The binding site on the acid stress protein IbaG, from Gammaproteobacteria, posed a problem of mixed chemistry. Small and large nonpolar side chains lay among charged ones, spread over loops and short stretches of helix. A nanobody had to cover the nonpolar surface while accommodating the charges beside it. Structures and binding outcomes here were all predictions, with no experimental affinity data behind them.

Target sequence: MLGFASPCSSQLRTIPRLSNAVVSVNGMGMQVELIEQRLLEHFPSSDVKVNGDGSHFDVRVVSAAFLDLRAVKRQQLVYAAVNDWIKDGSLHAINIKALTPDEAQP

Starting nanobody: QVQLQESGGGLVQAGGSLRLSCAASGSIWSPIVTGWYRQAPGKQRELVAAISPRGRTAYANSVKGRFTISRDNAANTVYLQMNSLKPEDTAVYYCNVGSFRGPIYLDHYWGQGTQVTVSS

Computed backbone of the complex, before any changes:
């Protein structure tokens, strides 16, 4: 809806131009945050990072649930968490990095 | 229906030890991970330790070397041995089992939590 992503032209309940330095709170990508929140619900106490540039989303999930799982299975678990959005077309291009806590160590 | 019962919490002096137990009862399930999580006042719940059916483990950095997770398949129980306890380990500790539902869905089951308080 226009009100969610109208930050500039007649920006209905979006980020005002005057506060560019502090525009962040209301102008943060709601699609990114929705994916993050959904993944945190499906992988409790995981570390989730989602980035997107309007055409691709990169998803990083660190979870103990991936112990003993091969990469394909980990991706299937992540896809299952957002499958409803994939089916309705709201989400169609994601790259998944699914790691165990030990694999996420620097 | 799976039910999880935590036990072993309590009050202990810094440097002391506690052993938490998580006993699972109910119907057979397909677990892929069992873990201990903790939540201190004003903080988010965090992973403490987890163990897979094949015995692979993971630990939070803050507890490595002090805590050991283990399982007893005959007793259908997972343990967390907590040594060298510090006041910052004070939290409610929760058991969680992640289990397959069908081929690709992950369900989580949580216990009610057990309080661990470490006094200085």
């Amino acid at each position: 809806m226009l009100g969610f992503a109208s930050p500039c032209s007649s920006q209905l309940r979006t980020i005002p131009r005057l506060s560019n330095a502090v525009v962040s709170v209301n102008g943060m990508g709601m699609q990114v945050e929705l994916i993050e929140q959904r993944l945190l619900e499906h992988f409790p106490s995981s570390d989730v990072k989602v980035n997107g540039d309007g055409s691709h989303f990169d998803v990083r999930v660190v979870s103990a649930a991936f112990l003993d799982l091969r990469a394909v299975k980990r991706q299937q678990l992540v896809y299952a968490a957002v499958n409803d959005w994939i089916k309705d077309g709201s989400l169609h291009a994601i790259n998944i990095k699914a790691l165990t806590p030990d694999e996420a160590q620097p | 229906q799976v039910q999880l019962q935590e036990s072993g919490g309590g009050l202990v002096q810094a440097g002391g030890s506690l052993r938490l137990s998580c006993a699972a009862s109910g119907s057979i399930w397909s677990p892929i991970v069992t873990g201990w999580y903790r939540q201190a006042p004003g903080k988010q719940r965090e992973l403490v330790a987890a163990i897979s059916p094949r015995g692979r483990t993971a630990y939070a950095n803050s507890v490595k070397g002090r805590f050991t997770i283990s399982r007893d398949n005959a007793a259908n129980t997972v343990y967390l041995q907590m040594n060298s306890l510090k006041p910052e380990d004070t939290a409610v500790y929760y058991c969680n089992v992640g289990s397959f539902r069908g081929p690709i869905y992950l369900d989580h089951y949580w216990g009610q939590g057990t309080q661990v308080t470490v006094s200085s």

Residues were numbered sequentially along each chain, with no antibody numbering scheme. In the starting model, the binder's CDR1 touched the target's Ala64 and Ala65, and CDR2 lay against the target's Leu67, Asp68 and Pro101. CDR3 reached from the target's His42, Phe43 and Pro44 to the helix carrying Lys73, Gln76 and Ala80. Each mutant was compared with the parent sequence, meaning the best design up to that point.

Relative to the parent sequence, V33F in CDR1 with I51F in CDR2 was predicted to weaken the interaction. The binder's Phe33 met the target's Ala64 and Ala65 just as valine had, while Phe51 lost isoleucine's faint touch on the target's Leu67. Elsewhere, packing by the binder's Ala58 on the target's Leu67 and by Ile104 on the target's Gln76 disappeared. The rings added bulk without finding new partners, and neither was kept.

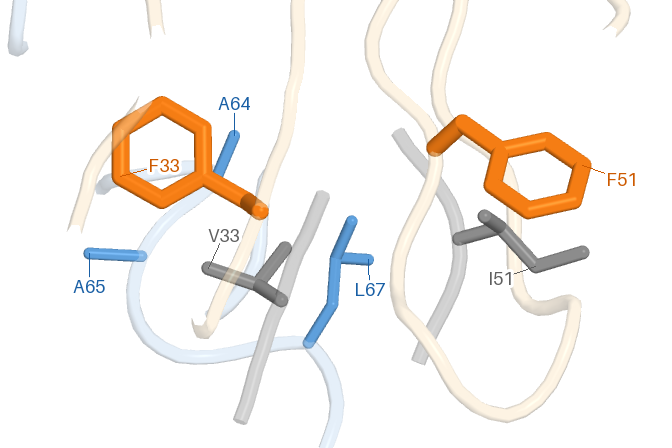
V33F and I51F near the target's Ala64, Ala65 and Leu67, with old side chains gray, new ones orange and target residues blue. Dashes in these pictures mark polar contacts in a single prediction; a bond that most other predictions lack is treated as absent in the text.

The CDR3 replacement Y105G destabilized the modelled complex. The binder's tyrosine had rested on the target's Ala80, whereas glycine only grazed the target's Leu77. The binder's Ile32 gained packing on the target's Leu69, but this apparently did not offset the missing ring or a more flexible loop.

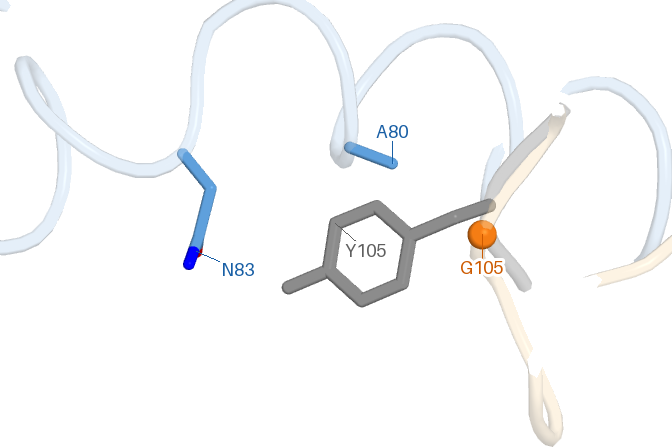
Y105G beside the target's Ala80 and Asn83.

With A58R in CDR2, predicted binding moved sharply downward. The binder's alanine had sat against the target's Leu67 and Pro101, and the arginine mutant could not be placed reliably. A long, charged side chain probably suited this nonpolar patch poorly, despite the target's Asp102 nearby.

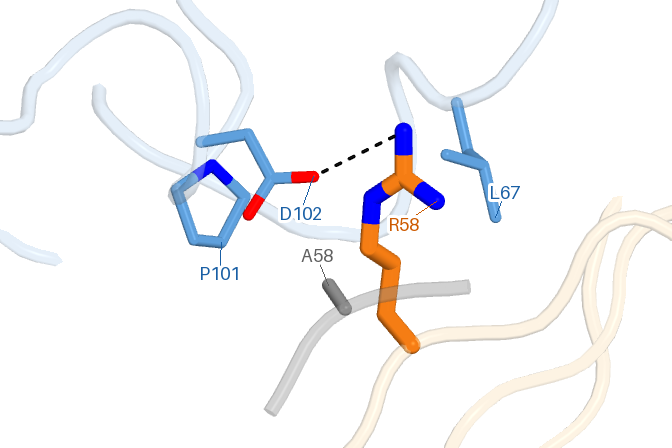
A58R with the target's Leu67, Pro101 and Asp102.

For predicted binding, I104S in CDR3 was detrimental. The binder's isoleucine had covered the target's Gln76 and Ala80, while serine scarcely reached Ala80. Although the binder's Leu47 picked up the target's Pro101, nothing replaced the lost hold on the helix, which may explain the decline.

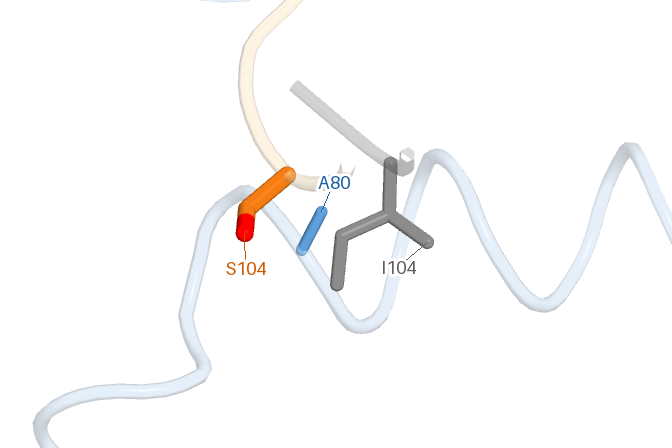
I104S near the target's Ala80, with the old binder laid onto the new pose.

Together, I32A in CDR1 and S52H, R56H and A58W in CDR2 made the computed interaction far weaker. In the parent sequence, Ser52 had hydrogen bonded to the target's Asp68, and Ser52, Arg56 and Ala58 had all leaned on the target's Leu67; the binder's Ile32 had made only light contact. No dependable pose emerged. Crowding by the new rings was plausible, but no single replacement could be blamed.

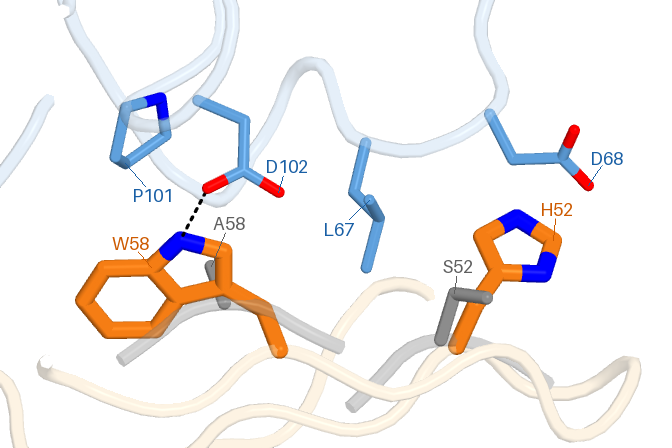
A58W and S52H with the target's Leu67, Asp68, Pro101 and Asp102.

H108W in CDR3 was predicted to stabilize the complex. Like histidine, the binder's tryptophan hydrogen bonded to the backbone of the target's His42 and lay on Pro44, but it also reached the target's Ala65. The binder's Ile32, Leu47 and Leu106 gained packing on the target's Leu69, Pro101 and Leu77, respectively, while Arg45, Ala58 and Trp110 of the binder gave up contacts. The indole probably helped by keeping a hydrogen bond donor while covering more nonpolar surface. This mutant became the parent sequence.

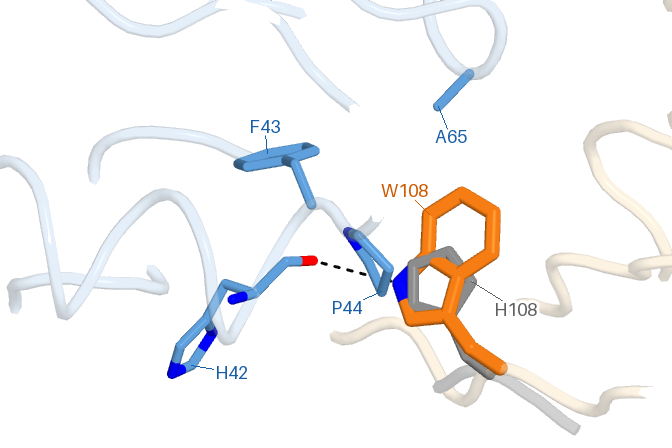
H108W with the target's His42, Phe43, Pro44 and Ala65.

Pairing V33L with S52K sent predicted binding steeply downward. The binder's Val33 had packed on the target's Ala64 and Ala65, and Ser52 had bonded to the target's Asp68. Lysine might in principle have paired with that aspartate, but the mutant gave no trustworthy arrangement. Either larger side chain could have disturbed a close fit.

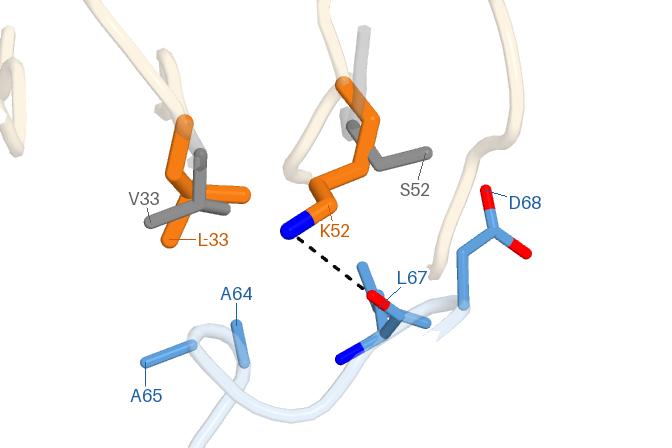
S52K and V33L with the target's Ala64, Ala65, Leu67 and Asp68.

The combination of Y105M and W108I was severely detrimental to modelled binding. It removed the binder's rings from the target's Ala80 and from Pro44 and Ala65, and the complex could no longer be modelled with confidence. Isoleucine lacked both the breadth and the donor group of the indole, a likely cost that could not be separated from the methionine's effect.

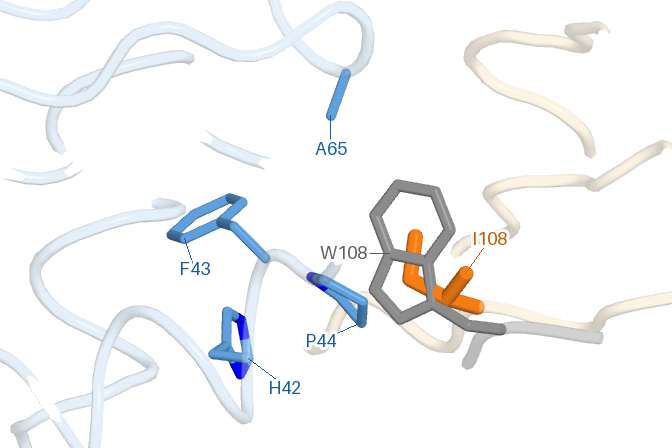
W108I with the target's His42, Phe43, Pro44 and Ala65.

Compared with the parent sequence, S52Q alone left the predicted interaction much weaker. The binder's glutamine still touched the target's Leu67 but lost serine's hydrogen bond to Asp68, and the backbone bond between the binder's Arg54 and that aspartate went too. CDR1 packing diminished, while new contacts formed with the target's Gln105 and Leu67. Glutamine could donate a hydrogen bond, but it seemed too long to do so here.

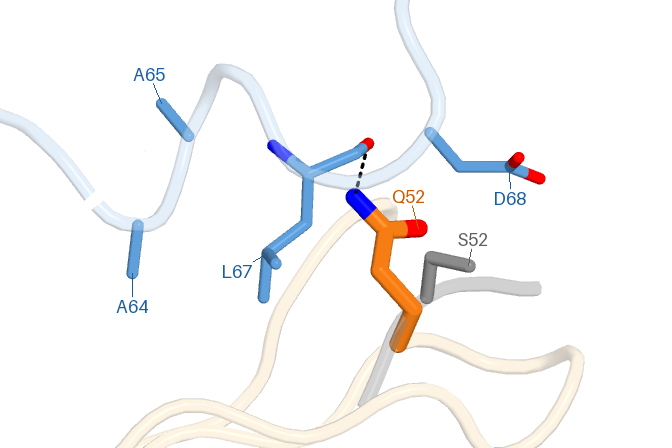
S52Q with the target's Ala64, Ala65, Leu67 and Asp68.

S52D greatly destabilized the computed complex. The binder's aspartate kept the packing on the target's Leu67 and Asp68 but put a negative charge beside Asp68, where a hydroxyl had been bonded. The binder's Arg54 again lost its backbone bond. Repulsion and the missing donor probably outweighed new hydrogen bonds from the binder's Arg56 and Tyr59 to the target's Leu67 and Gln105.

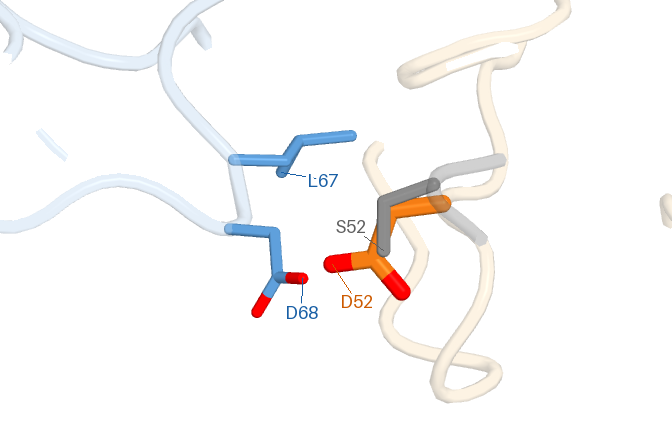
S52D beside the target's Leu67 and Asp68.

For the mutant combining R56K and A58L in CDR2 with I104N and Y105L in CDR3, predicted binding moved upward. The binder's Leu58 spanned the target's Leu67, Pro101 and Asp102, where alanine by then had touched only Pro101. The binder's Asn104 exchanged packing on the target's Ala80 for a hydrogen bond to Lys73 and contact with Gln76. On the other side of the balance, the binder's Lys56 lay on the target's Leu67 and Asp68 without arginine's salt bridge, Leu105 had no lasting contact, and Arg54 let go of that aspartate. Fuller nonpolar coverage and the new polar bond may have outweighed these losses, though no replacement was isolated. All four entered the parent sequence.

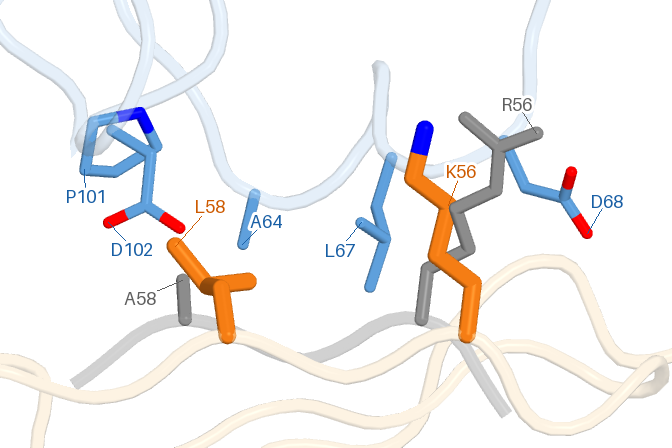
A58L and R56K with the target's Ala64, Leu67, Asp68, Pro101 and Asp102.

G98I with F100L, both in CDR3, was predicted to benefit binding. The binder's Ile98 reached the target's Ala65, which glycine had left untouched, and Leu100 took over phenylalanine's packing on the target's Lys73. The binder's Leu106 and Trp108 both gained the target's Phe43 and its Arg45 bonded to the target's Ser45, while CDR1 shed some packing. The pair appeared to tighten the nonpolar fit of CDR3, and both were carried forward.

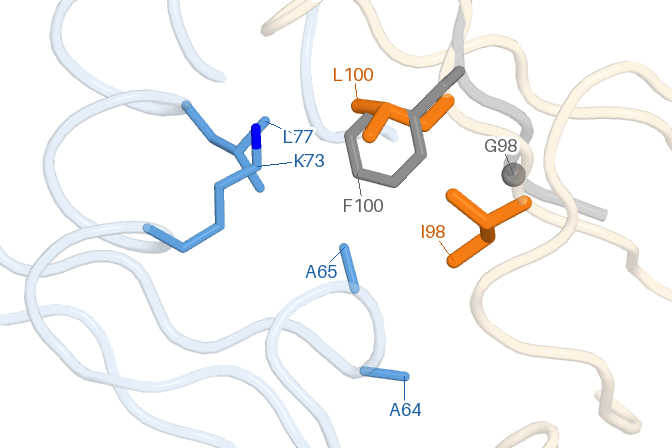
F100L and G98I with the target's Ala64, Ala65, Lys73 and Leu77.

Against this parent sequence, A50M with I51P in CDR2 made the modelled interaction far weaker. The binder's Ala50 and Ile51 had only brushed the target's Leu67, and Ala50 its Ala64 as well, yet no credible pose remained. Methionine may have crowded the interface, or proline may have distorted the backbone leading to the binder's Ser52.

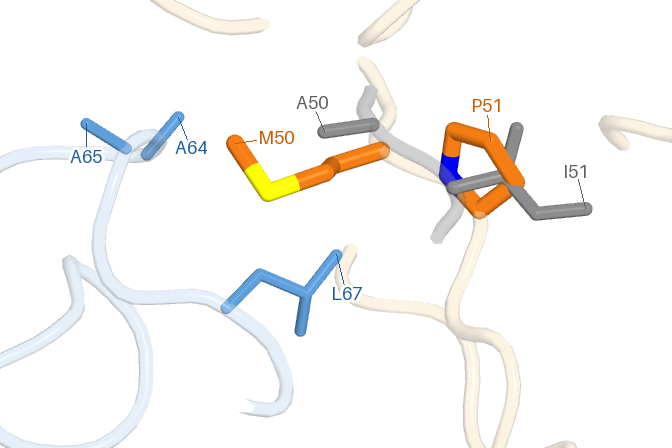
A50M and I51P near the target's Ala64, Ala65 and Leu67, with the mutant laid onto the earlier design's pose.

I28L in CDR1 left the predicted stability of the complex essentially unchanged. Neither side chain at this binder position made a persistent contact with the target, so the exchange of isomers had little to act on. It was not retained.

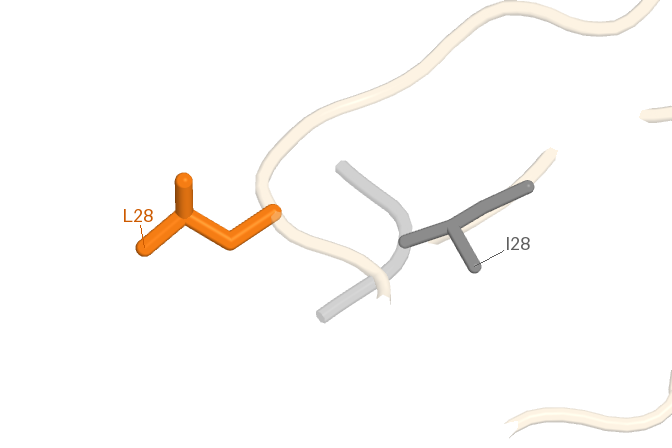
I28L, with the old binder laid onto the new pose and no target residue close enough to draw.

With I32L, I51V, L58I and L100D together, computed binding fell sharply. The binder's Leu32 settled on the target's Leu69, Val51 stayed marginal, and Ile58 kept the target's Leu67 and Pro101 but lost Asp102. The binder's Asp100 formed a salt bridge with the target's Lys73, yet the backbone bond from the binder's Pro103 to that lysine vanished, as did the binder's Arg45 bond to the target's Ser45. The ion pair may not have repaid the loss of packing and the cost of desolvation, although its role was not tested alone.

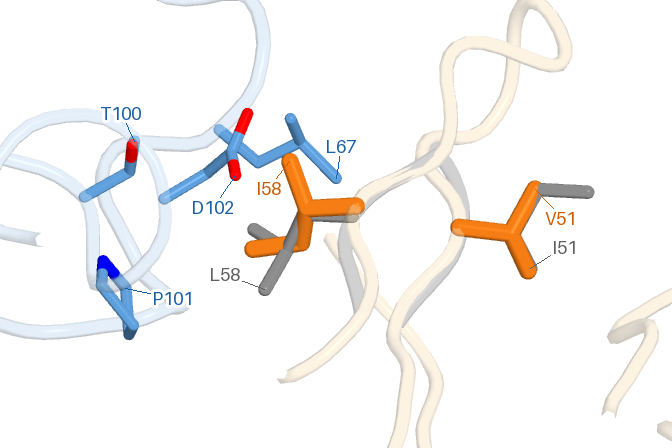
L58I and I51V with the target's Leu67, Thr100, Pro101 and Asp102.

The set L58M, G102Y, P103G and N104G was about neutral for predicted binding. The binder's Met58 extended its coverage to the target's Ala64 and Thr100, and Leu105 gained the target's Ala80, while the new Tyr102 found no stable partner. The binder's glycines gave up the hydrogen bonds to the target's Lys73, and Leu100 left it too. Gains and losses seemed to cancel, and the parent sequence stood.

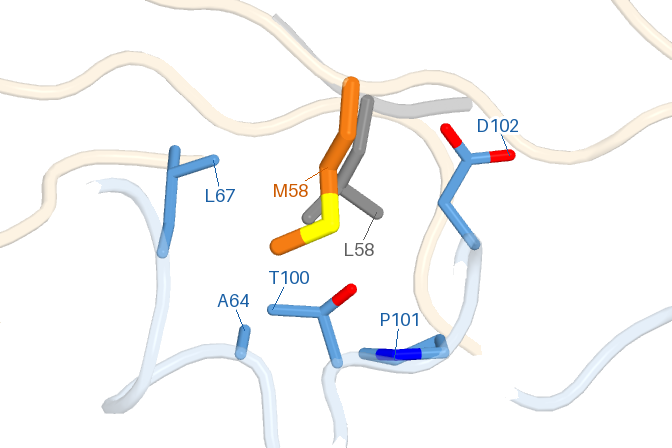
L58M with the target's Ala64, Leu67, Thr100, Pro101 and Asp102.

On its own, L58I made the modelled interaction neither appreciably stronger nor weaker. The binder's isoleucine kept leucine's partners and added the target's Ala64, while its Arg45 bond to the target's Ser45 and Leu100 packing on the target's Lys73 lapsed. Either isomer apparently suited the patch, so L58I alone did not explain the earlier sharp fall. Leucine was kept.

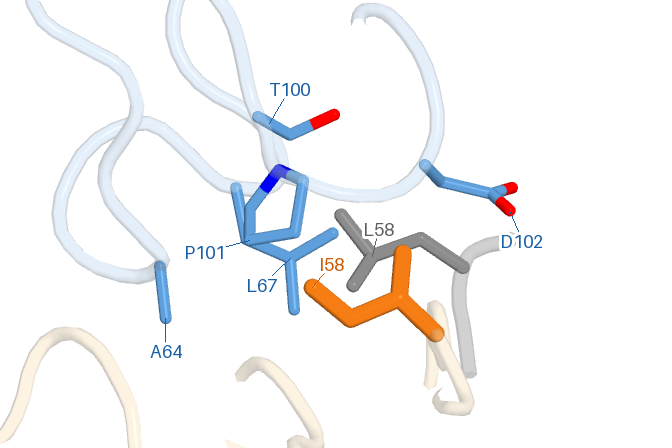
L58I with the target's Ala64, Leu67, Thr100, Pro101 and Asp102.

T57S in CDR2 left the computed complex about as stable as before. Threonine and serine at this binder position each only skimmed the target's Leu67, and the loss of packing between the binder's Leu58 and the target's Pro101 had no evident cost. The replacement was not adopted.

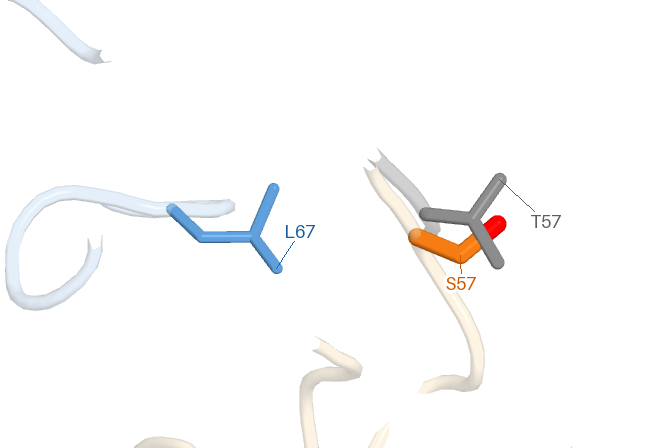
T57S beside the target's Leu67.

The best design carried R56K, A58L, G98I, F100L, I104N, Y105L and H108W. Its interface was modelled with confidence, and it was predicted to bind far better than the starting nanobody.

Final sequence: QVQLQESGGGLVQAGGSLRLSCAASGSIWSPIVTGWYRQAPGKQRELVAAISPRGKTLYANSVKGRFTISRDNAANTVYLQMNSLKPEDTAVYYCNVISLRGPNLLDWYWGQGTQVTVSS

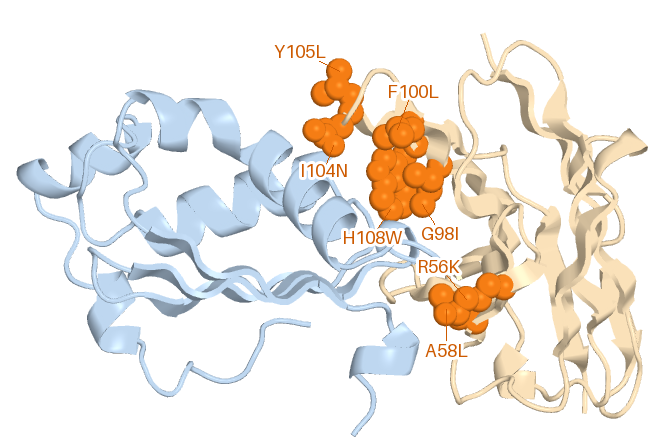
The whole final complex, with the target pale blue, the binder pale orange and side chains that differ from the start as orange spheres.

The predictions favored a small hydrogen bond donor, serine, at binder position 52 facing the target's Asp68, and a medium-sized nonpolar side chain at binder position 58 over the target's Leu67 and Pro101. Leucine served there, and isoleucine did about as well. At binder position 108 they favored tryptophan, which bonded to the backbone of the target's His42 while covering Phe43, Pro44 and Ala65. The best model also placed the binder's aliphatic Val33 and Ile98 on the target's Ala65, and Leu106 on the target's Phe43 and Leu77. It met the target's Lys73 with packing from the binder's Leu100 and hydrogen bonds from the Pro103 backbone and Asn104, although support for the replacements at 98, 100 and 104 came only from combinations.

The predictions disfavored longer or acidic side chains at binder position 52, arginine at 58, and trimming 104 or 105 without compensating contacts. Mutants with added bulk at 33 or with methionine and proline at 50 and 51 also fared poorly, though never with one replacement alone. Overall, the modelled target favored close nonpolar packing and well-placed hydrogen bonds, and an extra salt bridge was no guarantee of improvement.